Minibinder notes: HTH luxR-type domain-containing protein from Enterococcus

The target is an HTH luxR-type domain-containing protein from Enterococcus. Nothing here was measured in a laboratory: the structures and the binding effects alike are computational predictions.

Target sequence: MKTEFAGITSYFQNEVKKYRVDLVVNRKHYQKRGFTTLESARKYRNELEEKYKKTVQVNADDIVRTYLNSSSIRETAIHHDMSRQKVRKILITEGVYSTPQSVKINELLASGYTTQEVADKLSVTVGTVNNLAAYRKGEYDVGKK
Starting binder, a 77-residue minibinder and the first template: SEKMEELLQEFFESLEEWDKKGGSKQELMSIAEMAIIDMLEELKIEDIKEGIKVGKEIAKKMGKFEEAFDLLEKLLQ

A model of the two together, with the target as the first chain:
């Protein structure tokens, strides 16, 4: 929903409207302010996301490779010393694994429903919705906890 | 089966952690829902039903977590 403006806020300095980028990637906080246009703030945010997105994709590529070789989420999780849930979520994000339920969940989330609304519509818990949802843009390294 | 035994072990481990954290009903339901998903990825329904039956007997002997297995049965209906 807020992906185009994620991490960007406006404020007034001496009655001039300015923009601030405030983004958390890999548990690090990146902040820059003083942008005079929304476009320049978005450009900075996008460049930052692209830089760290490449780092995350390298890790995801290893997980996908293991899964494609084994056809097993269980074996992939063991190989990478990760939980099944985290592996599954990465594989859903990369488009390599899906179920009818995960497809429905992610279609509803893409349509703008909240996780609670999706849980209510599908008669499952919010925990299940979160476990089967693709990672959102900018969240990829956070799933490594 | 070997796969079912591993999945049951993981389920019991999740239940022990859930119990330590205060044991909310909403979280228990989520754990059960994800356990069913994990089992369906690896096993046929007939094998899952038999494994849940075995797991429920273990829970009875332990004196705890029977309710978690009742949830698994309901989710497979």
């Amino acid at each position: 929903m807020k992906t185009e403006f994620a991490g960007i806020t406006s404020y007034f300095q001496n009655e001039v409207k300015k923009y601030r980028v405030d983004l958390v990637v890999n548990r690090k906080h990146y902040q820059k302010r003083g942008f005079t246009t929304l476009e320049s703030a978005r450009k900075y945010r996008n460049e930052l996301e692209e830089k760290y997105k490449k780092t995350v994709q390298v890790n995801a590529d290893d997980i996908v490779r293991t899964y494609l070789n084994s056809s097993s989420i269980r074996e992939t999780a063991i190989h990478h010393d990760m939980s099944r849930q985290k592996v599954r979520k990465i594989l859903i994000t990369e488009g390599v694994y899906s179920t009818p339920q995960s497809v429905k969940i992610n279609e509803l989330l893409a349509s703008g429903y909240t996780t609670q609304e999706v849980a209510d519509k599908l008669s499952v818990t919010v925990g299940t919705v979160n476990n089967l949802a693709a990672y959102r843009k900018g969240e990829y390294d956070v799933g490594k906890k | 089966s070997e796969k079912m035994e591993e999945l049951l072990q993981e389920f019991f481990e999740s239940l022990e952690e859930w119990d330590k954290k205060g044991g909310s009903k909403q979280e228990l339901m989520s754990i059960a829902e994800m356990a069913i998903i994990d089992m369906l990825e690896e096993l046929k329904i007939e094998d899952i039903k038999e494994g849940i039956k075995v797991g429920k007997e273990i829970a009875k002997k332990m004196g705890k977590f029977e309710e978690a297995f009742d949830l698994l049965e309901k989710l497979l209906q």

1. The first variant carried L40Q and E41D, both in the binder's helix 2. L40 had no steady contact with the target, while E41 formed a salt bridge with target R88 and both packed on and H-bonded to target Y97. Variant L40Q, E41D was annotated as affinity-enhancing, a plain predicted gain, and became the template. D41 kept the R88 salt bridge but packed on I73 instead of Y97. The backbone of Q40 H-bonded to Y97, and nearby I37 now packed on R88, T128 and L132. The shorter acid probably suits this spot because it keeps the charge facing R88, though the two replacements were not separated.

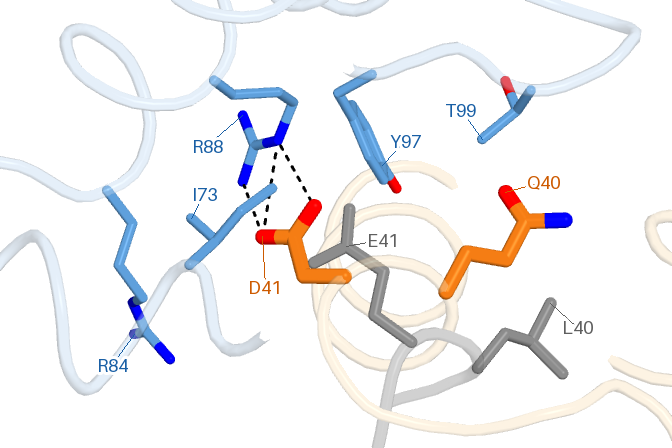
Close-up of E41D and L40Q with target residues I73, R84, R88, Y97 and T99; old side chains are gray, new ones orange and the target's residues blue. Throughout, dashed lines are the polar contacts of just the one model drawn; the text counts only contacts that most of the models share.

2. Let's talk about K3Y, E33L, D41N and E42Q. In the template, K3 (helix 1) only grazed target S72. E33 (helix 2) packed on V124 and T125, H-bonded to T125's backbone, and also H-bonded to T125 and T128. D41 packed on I73 and bridged R88. E42 packed on S72 and R74, and H-bonded to S72 and to the backbone of I73 and R74. Together the four were predicted to hurt binding badly, and the template stayed. The model gave no trustworthy placement, so there are no new contacts to describe. A likely factor is that three acids near target arginines became uncharged.

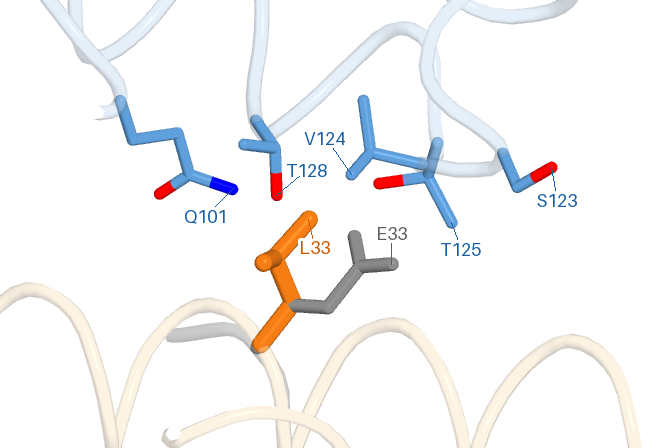
Close-up of E33L, the variant laid onto the earlier design's pose, with target residues Q101, S123, V124, T125 and T128.

3. Binding was evaluated for E33Q, A35F, I37L and Q40Y, all in helix 2. E33 held V124, T125 and T128 as before, I37 packed on R88, T128 and L132, and the backbone of Q40 H-bonded to Y97; A35 had no steady contact. The combination was predicted to hurt binding severely, so the template was kept. No reliable pose came out. The added bulk of F35 and Y40 may have disturbed the fit, but E33's lost charge is an equally open suspect.

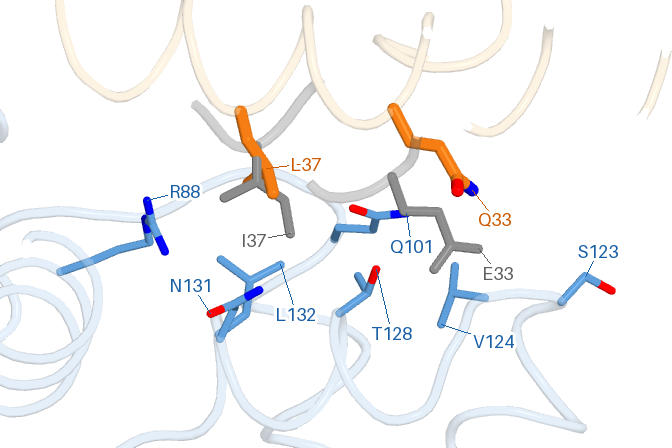
Close-up of E33Q and I37L with target residues R88, Q101, S123, V124, T128, N131 and L132.

4. The next variant combined E6L, E10D, E33N and D38S. In the template, helix 1 residues E6 and E10 bridged target R74 and R84, D38 in helix 2 bridged R88, and E33 held T125 and its neighbors. Variant E6L, E10D, E33N, D38S was annotated as strongly affinity-lowering by prediction and was not carried forward. The pose shifted. L6 and D10 had no steady contact, S38 only brushed R84, and N33 kept just T128, by packing and an H-bond. M29 also lost T125, while E42 gained a salt bridge with R74. The likely reason is the loss of three salt bridges to the target's arginines.

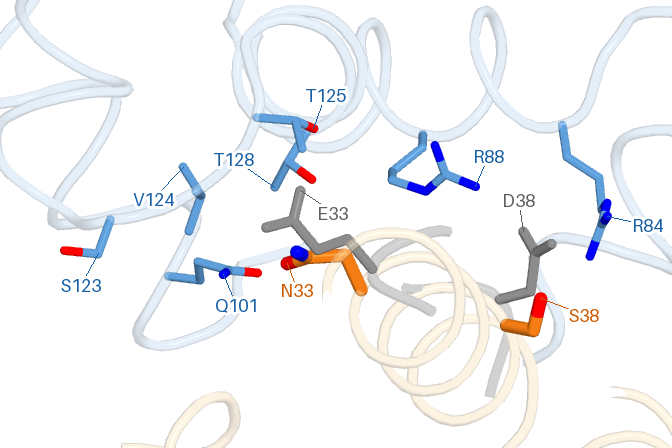
Close-up of E33N and D38S with target residues R84, R88, Q101, S123, V124, T125 and T128.

5. Let's talk about L7F and E33R. L7, in helix 1, only skimmed target R84, whereas E33 made its full set of contacts with V124, T125 and T128. The pair was predicted to hurt binding greatly, and the template did not change. With no dependable pose, new contacts can't be read. Arginine reverses the charge at position 33, which probably mattered, although L7F came along with it.

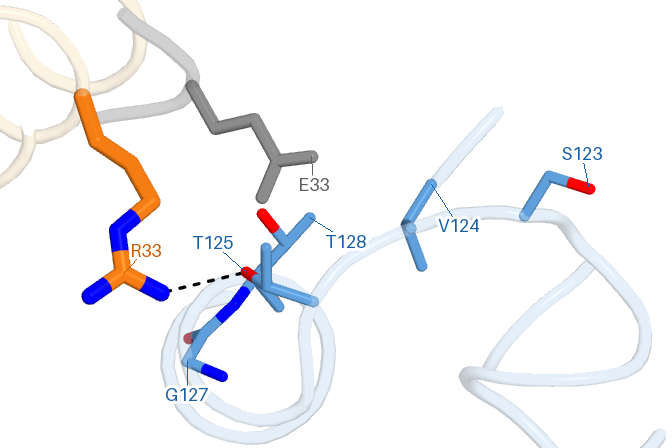
Close-up of E33R with target residues S123, V124, T125, G127 and T128.

6. Binding was evaluated for L7F, E33L, M34I and D38S. L7 lay lightly against R84, E33 held V124, T125 and T128, M34 packed on N131, and D38 bridged R88. The set was predicted to hurt binding by a wide margin, and the template stood. The model could not settle on a pose. Losing two acidic side chains, at 33 and 38, is a plausible cause, but no single replacement can be blamed.

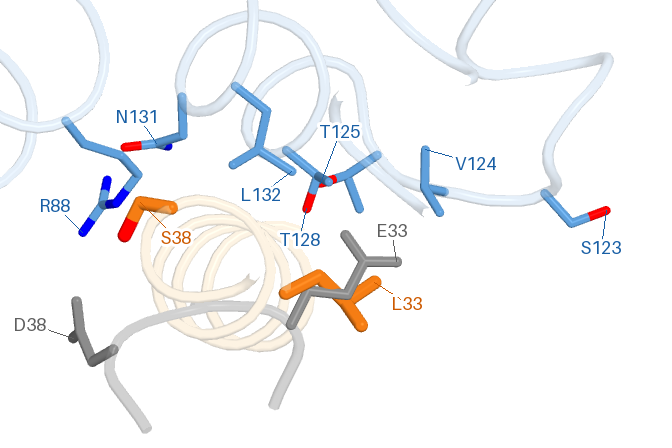
Close-up of E33L and D38S, the variant laid onto the earlier design's pose, with target residues R88, S123, V124, T125, T128, N131 and L132.

7. This variant paired I37E with D41G. I37 packed on target R88, T128 and L132, and D41 packed on I73 and bridged R88. Variant I37E, D41G was annotated as affinity-lowering, with a large predicted drop, and the template was retained. In a shifted pose, E37 packed on and H-bonded to T99, and G41 had no steady contact. S30 picked up an H-bond to T125 and packing on G127. Glycine has no side chain to pair with R88, which may explain part of the loss.

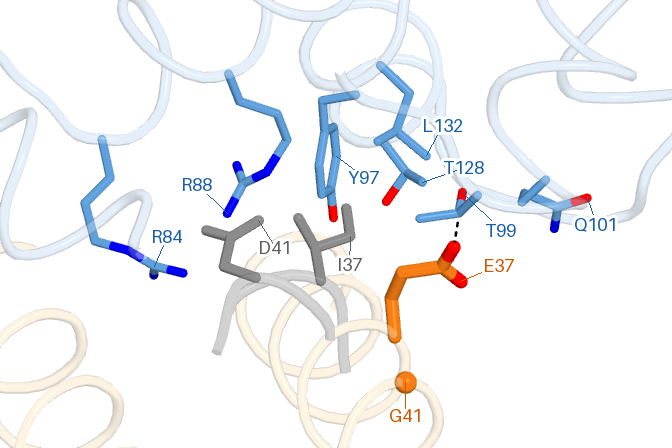
Close-up of I37E and D41G with target residues R84, R88, Y97, T99, Q101, T128 and L132.

8. Let's talk about E6D and D41W. E6 bridged target R74, and D41 packed on I73 and bridged R88. The pair was predicted to hurt binding, though less drastically than many changes here, and the template was left alone. D6 kept the R74 salt bridge and packed on that residue too. W41 packed on Y97, S98 and T99 and H-bonded to Y67, but the pose moved and I37 lost R88 and T128. Tryptophan found new partners, yet it has no charge to offer R88, which probably counted against it.

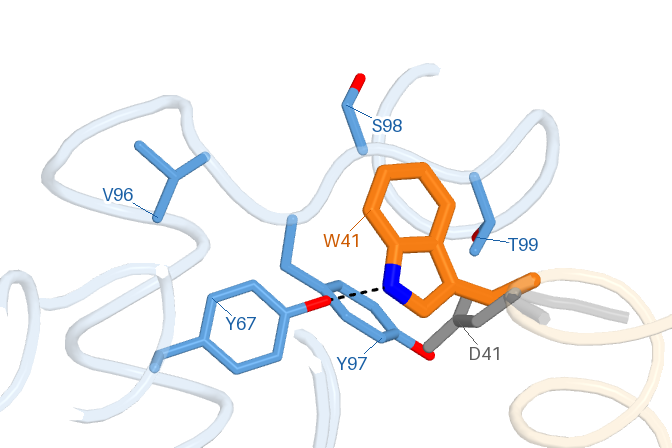
Close-up of D41W, the old binder laid onto the new pose, with target residues Y67, V96, Y97, S98 and T99.

9. Binding was evaluated for S1N, Q26N, S30Y and E42I. S1 and Q26 had no steady contact, and S30 just touched target T125. E42 packed on S72 and R74, and H-bonded to S72 and the backbone of I73 and R74. The set was predicted to help binding, a plain gain, and all four replacements entered the template. Y30 packed on T125, G127 and T128 and H-bonded to N131. N26 brushed T125, while N1 and I42 had no steady contact. E10 added a salt bridge with R74. Tyrosine's large, partly polar ring is the likeliest contributor, but it was not tested alone.

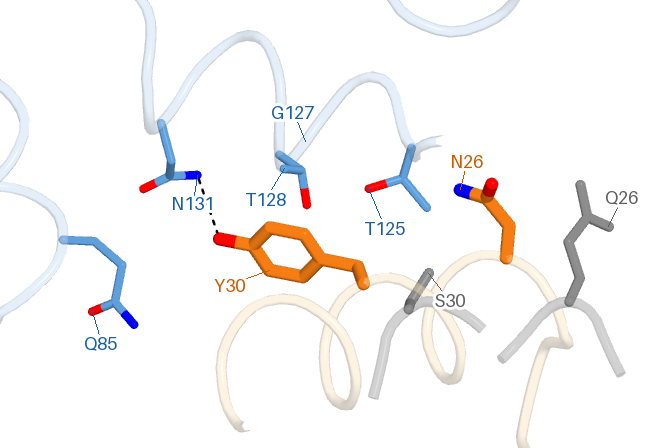
Close-up of S30Y and Q26N with target residues Q85, T125, G127, T128 and N131.

10. Next came Y30D with K44E. Y30 packed on target T125, G127 and T128 and H-bonded to N131; K44, in a loop, had no steady contact. Variant Y30D, K44E was annotated as affinity-lowering, with a steep predicted loss, and neither replacement was kept. No usable pose was obtained. Aspartate is smaller than tyrosine and lacks its ring, so the packing at position 30 was probably lost.

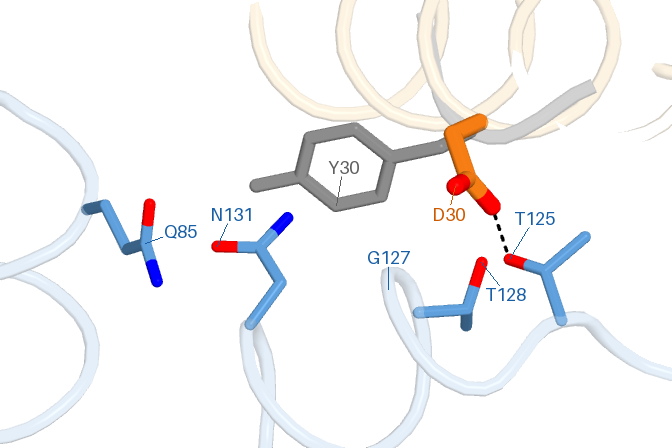
Close-up of Y30D with target residues Q85, T125, G127, T128 and N131.

11. Let's talk about I37R and D41K. I37 packed on target R88 and L132. D41 bridged R88 and both packed on and H-bonded to Y97. The two together were predicted to hurt binding heavily, leaving the template as it was. The model offered no convincing pose. Both replacements put positive charge near the positively charged R88, so repulsion is a reasonable inference.

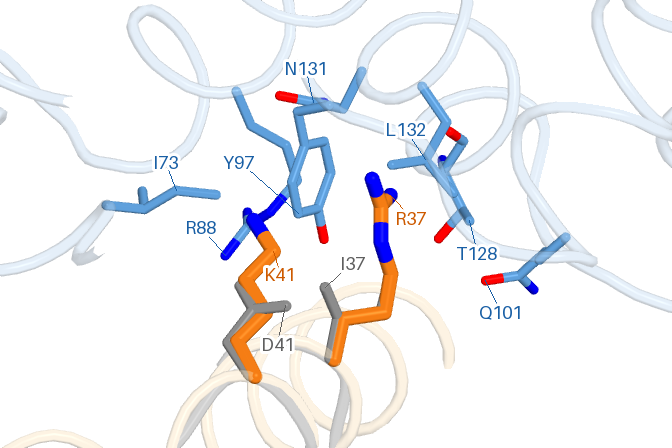
Close-up of I37R and D41K, the variant laid onto the earlier design's pose, with target residues I73, R88, Y97, Q101, T128, N131 and L132.

12. Binding was evaluated for M34G and D38S. M34 packed on target Q85, T128 and N131, while D38 packed on R84 and bridged both R84 and R88. The pair was predicted to hurt binding profoundly, and the template remained. The pose was too uncertain to interpret. One replacement removed a bulky side chain and the other a charge, and either loss could be responsible.

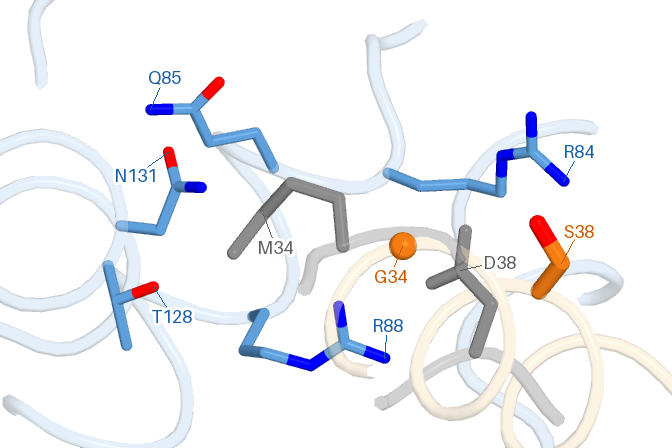
Close-up of D38S and M34G with target residues R84, Q85, R88, T128 and N131.

13. This variant held L7F, M34I, I37A and D41E. L7 grazed target R74 and R84, M34 packed on Q85, T128 and N131, I37 packed on R88 and L132, and D41 bridged R88 and engaged Y97. Variant L7F, M34I, I37A, D41E was annotated as strongly affinity-lowering by prediction, and the template held. Again no firm pose emerged. D41E keeps the negative charge, so lost charge is not the explanation; the smaller side chain at 37 may have cost packing.

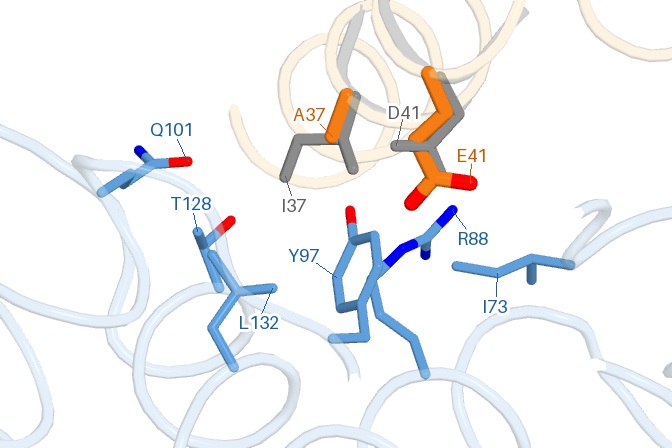
Close-up of D41E and I37A, the variant laid onto the earlier design's pose, with target residues I73, R88, Y97, Q101, T128 and L132.

14. Let's talk about E6D, L7P, E33W and D38E. E6 bridged target R74, L7 grazed R74 and R84, E33 held V124, T125 and T128, and D38 packed on R84 and bridged R84 and R88. The group was predicted to hurt binding very badly, and none of it was adopted. There was no pose to rely on. E6D and D38E both keep their charge, so the uncharged, much larger W33 is a likelier culprit, with L7P also in play.

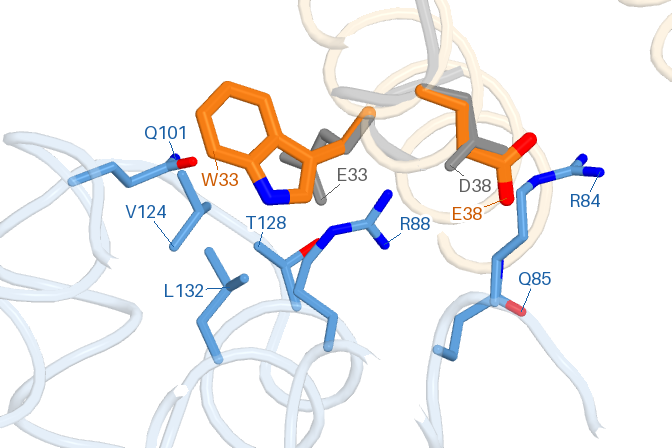
Close-up of E33W and D38E, the variant laid onto the earlier design's pose, with target residues R84, Q85, R88, Q101, V124, T128 and L132.

15. Binding was evaluated for Y30D and M34Q. Y30 packed on target T125, G127 and T128 and H-bonded to N131, and M34 packed on Q85, T128 and N131. The pair was predicted to hurt binding by a large amount, so the template was unchanged. No placement could be trusted. Both replacements are more polar than the originals, which probably weakened the packing around T128.

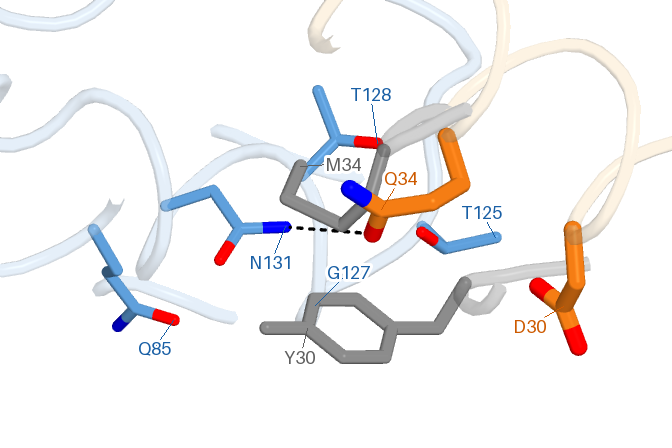
Close-up of Y30D and M34Q with target residues Q85, T125, G127, T128 and N131.

16. The following variant joined Y30M to E33R. Y30 had its contacts with target T125, G127, T128 and N131, and E33 its contacts with V124, T125 and T128. Variant Y30M, E33R was annotated as affinity-lowering, a large predicted effect, and was set aside. The pose was unresolved. Methionine has neither the aromatic ring nor the hydroxyl of tyrosine, and arginine reverses E33's charge; the two effects can't be told apart.

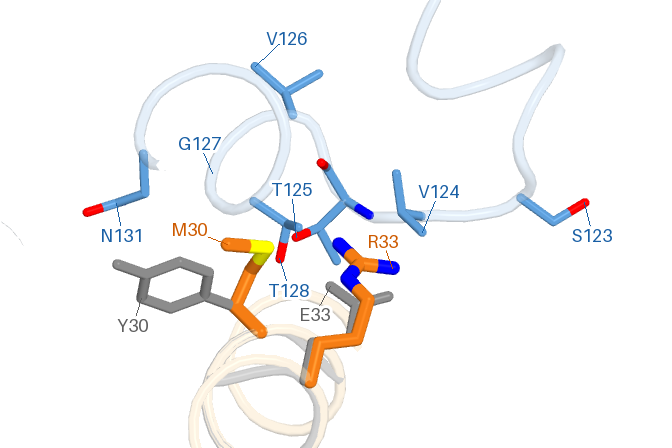
Close-up of Y30M and E33R, the variant laid onto the earlier design's pose, with target residues S123, V124, T125, V126, G127, T128 and N131.

17. Let's talk about E2K and K25E, in helices 1 and 2. Neither E2 nor K25 had a steady contact with the target. The pair was predicted to help binding, a plain gain, and both replacements joined the template. K2 and E25 made no steady contact either, and M34 even lost its packing on N131. The contacts therefore don't explain the result. The two replacements trade charges and leave the binder's net charge unchanged.

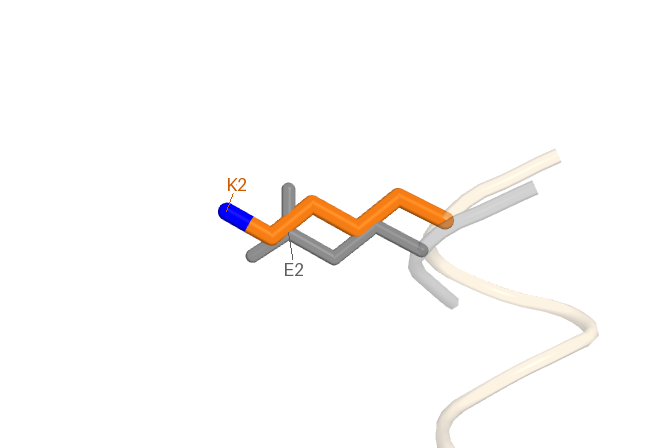
Close-up of E2K, with no target residue close enough to be drawn.

The variant from paragraph 17 was the overall best, and its predicted binding was far better than the starting design's. It carries S1N, E2K, K25E, Q26N, S30Y, L40Q, E41D and E42I.

Final sequence: NKKMEELLQEFFESLEEWDKKGGSENELMYIAEMAIIDMQDILKIEDIKEGIKVGKEIAKKMGKFEEAFDLLEKLLQ

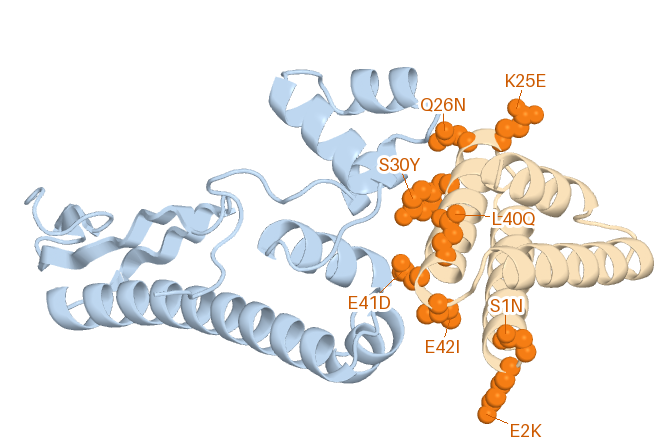
The whole final complex, with the target pale blue, the binder pale orange, and the side chains that differ from the start shown as orange spheres.

What this target wants, as far as the predictions go, is a binder with acids facing its arginines and a well-filled patch beside them. E6 and E10 in helix 1 and D38 and D41 in helix 2 pair with target R74, R84 and R88, so negative side chains are favored there. Charge alone is not enough, since variants that kept an acid at 6, 38 or 41 also fared poorly in some combinations. At 41, aspartate is the best supported choice; asparagine, glycine, tryptophan and lysine all appeared in losing variants.

E33 serves the target's V124, T125 and T128, and every variant that replaced it, with leucine, glutamine, asparagine, arginine or tryptophan, was predicted to be far worse. Position 30 favors tyrosine over aspartate or methionine, against T125, G127 and N131. M34 and I37 supply nonpolar packing on Q85, T128 and R88, and no replacement tried at either was in a winning variant. The predictions favor leaving both alone and avoiding positive charge near the arginines. Because every variant changed at least two residues, these are leanings for each position rather than isolated effects, and the gain from E2K with K25E is a reminder that contacts don't account for everything.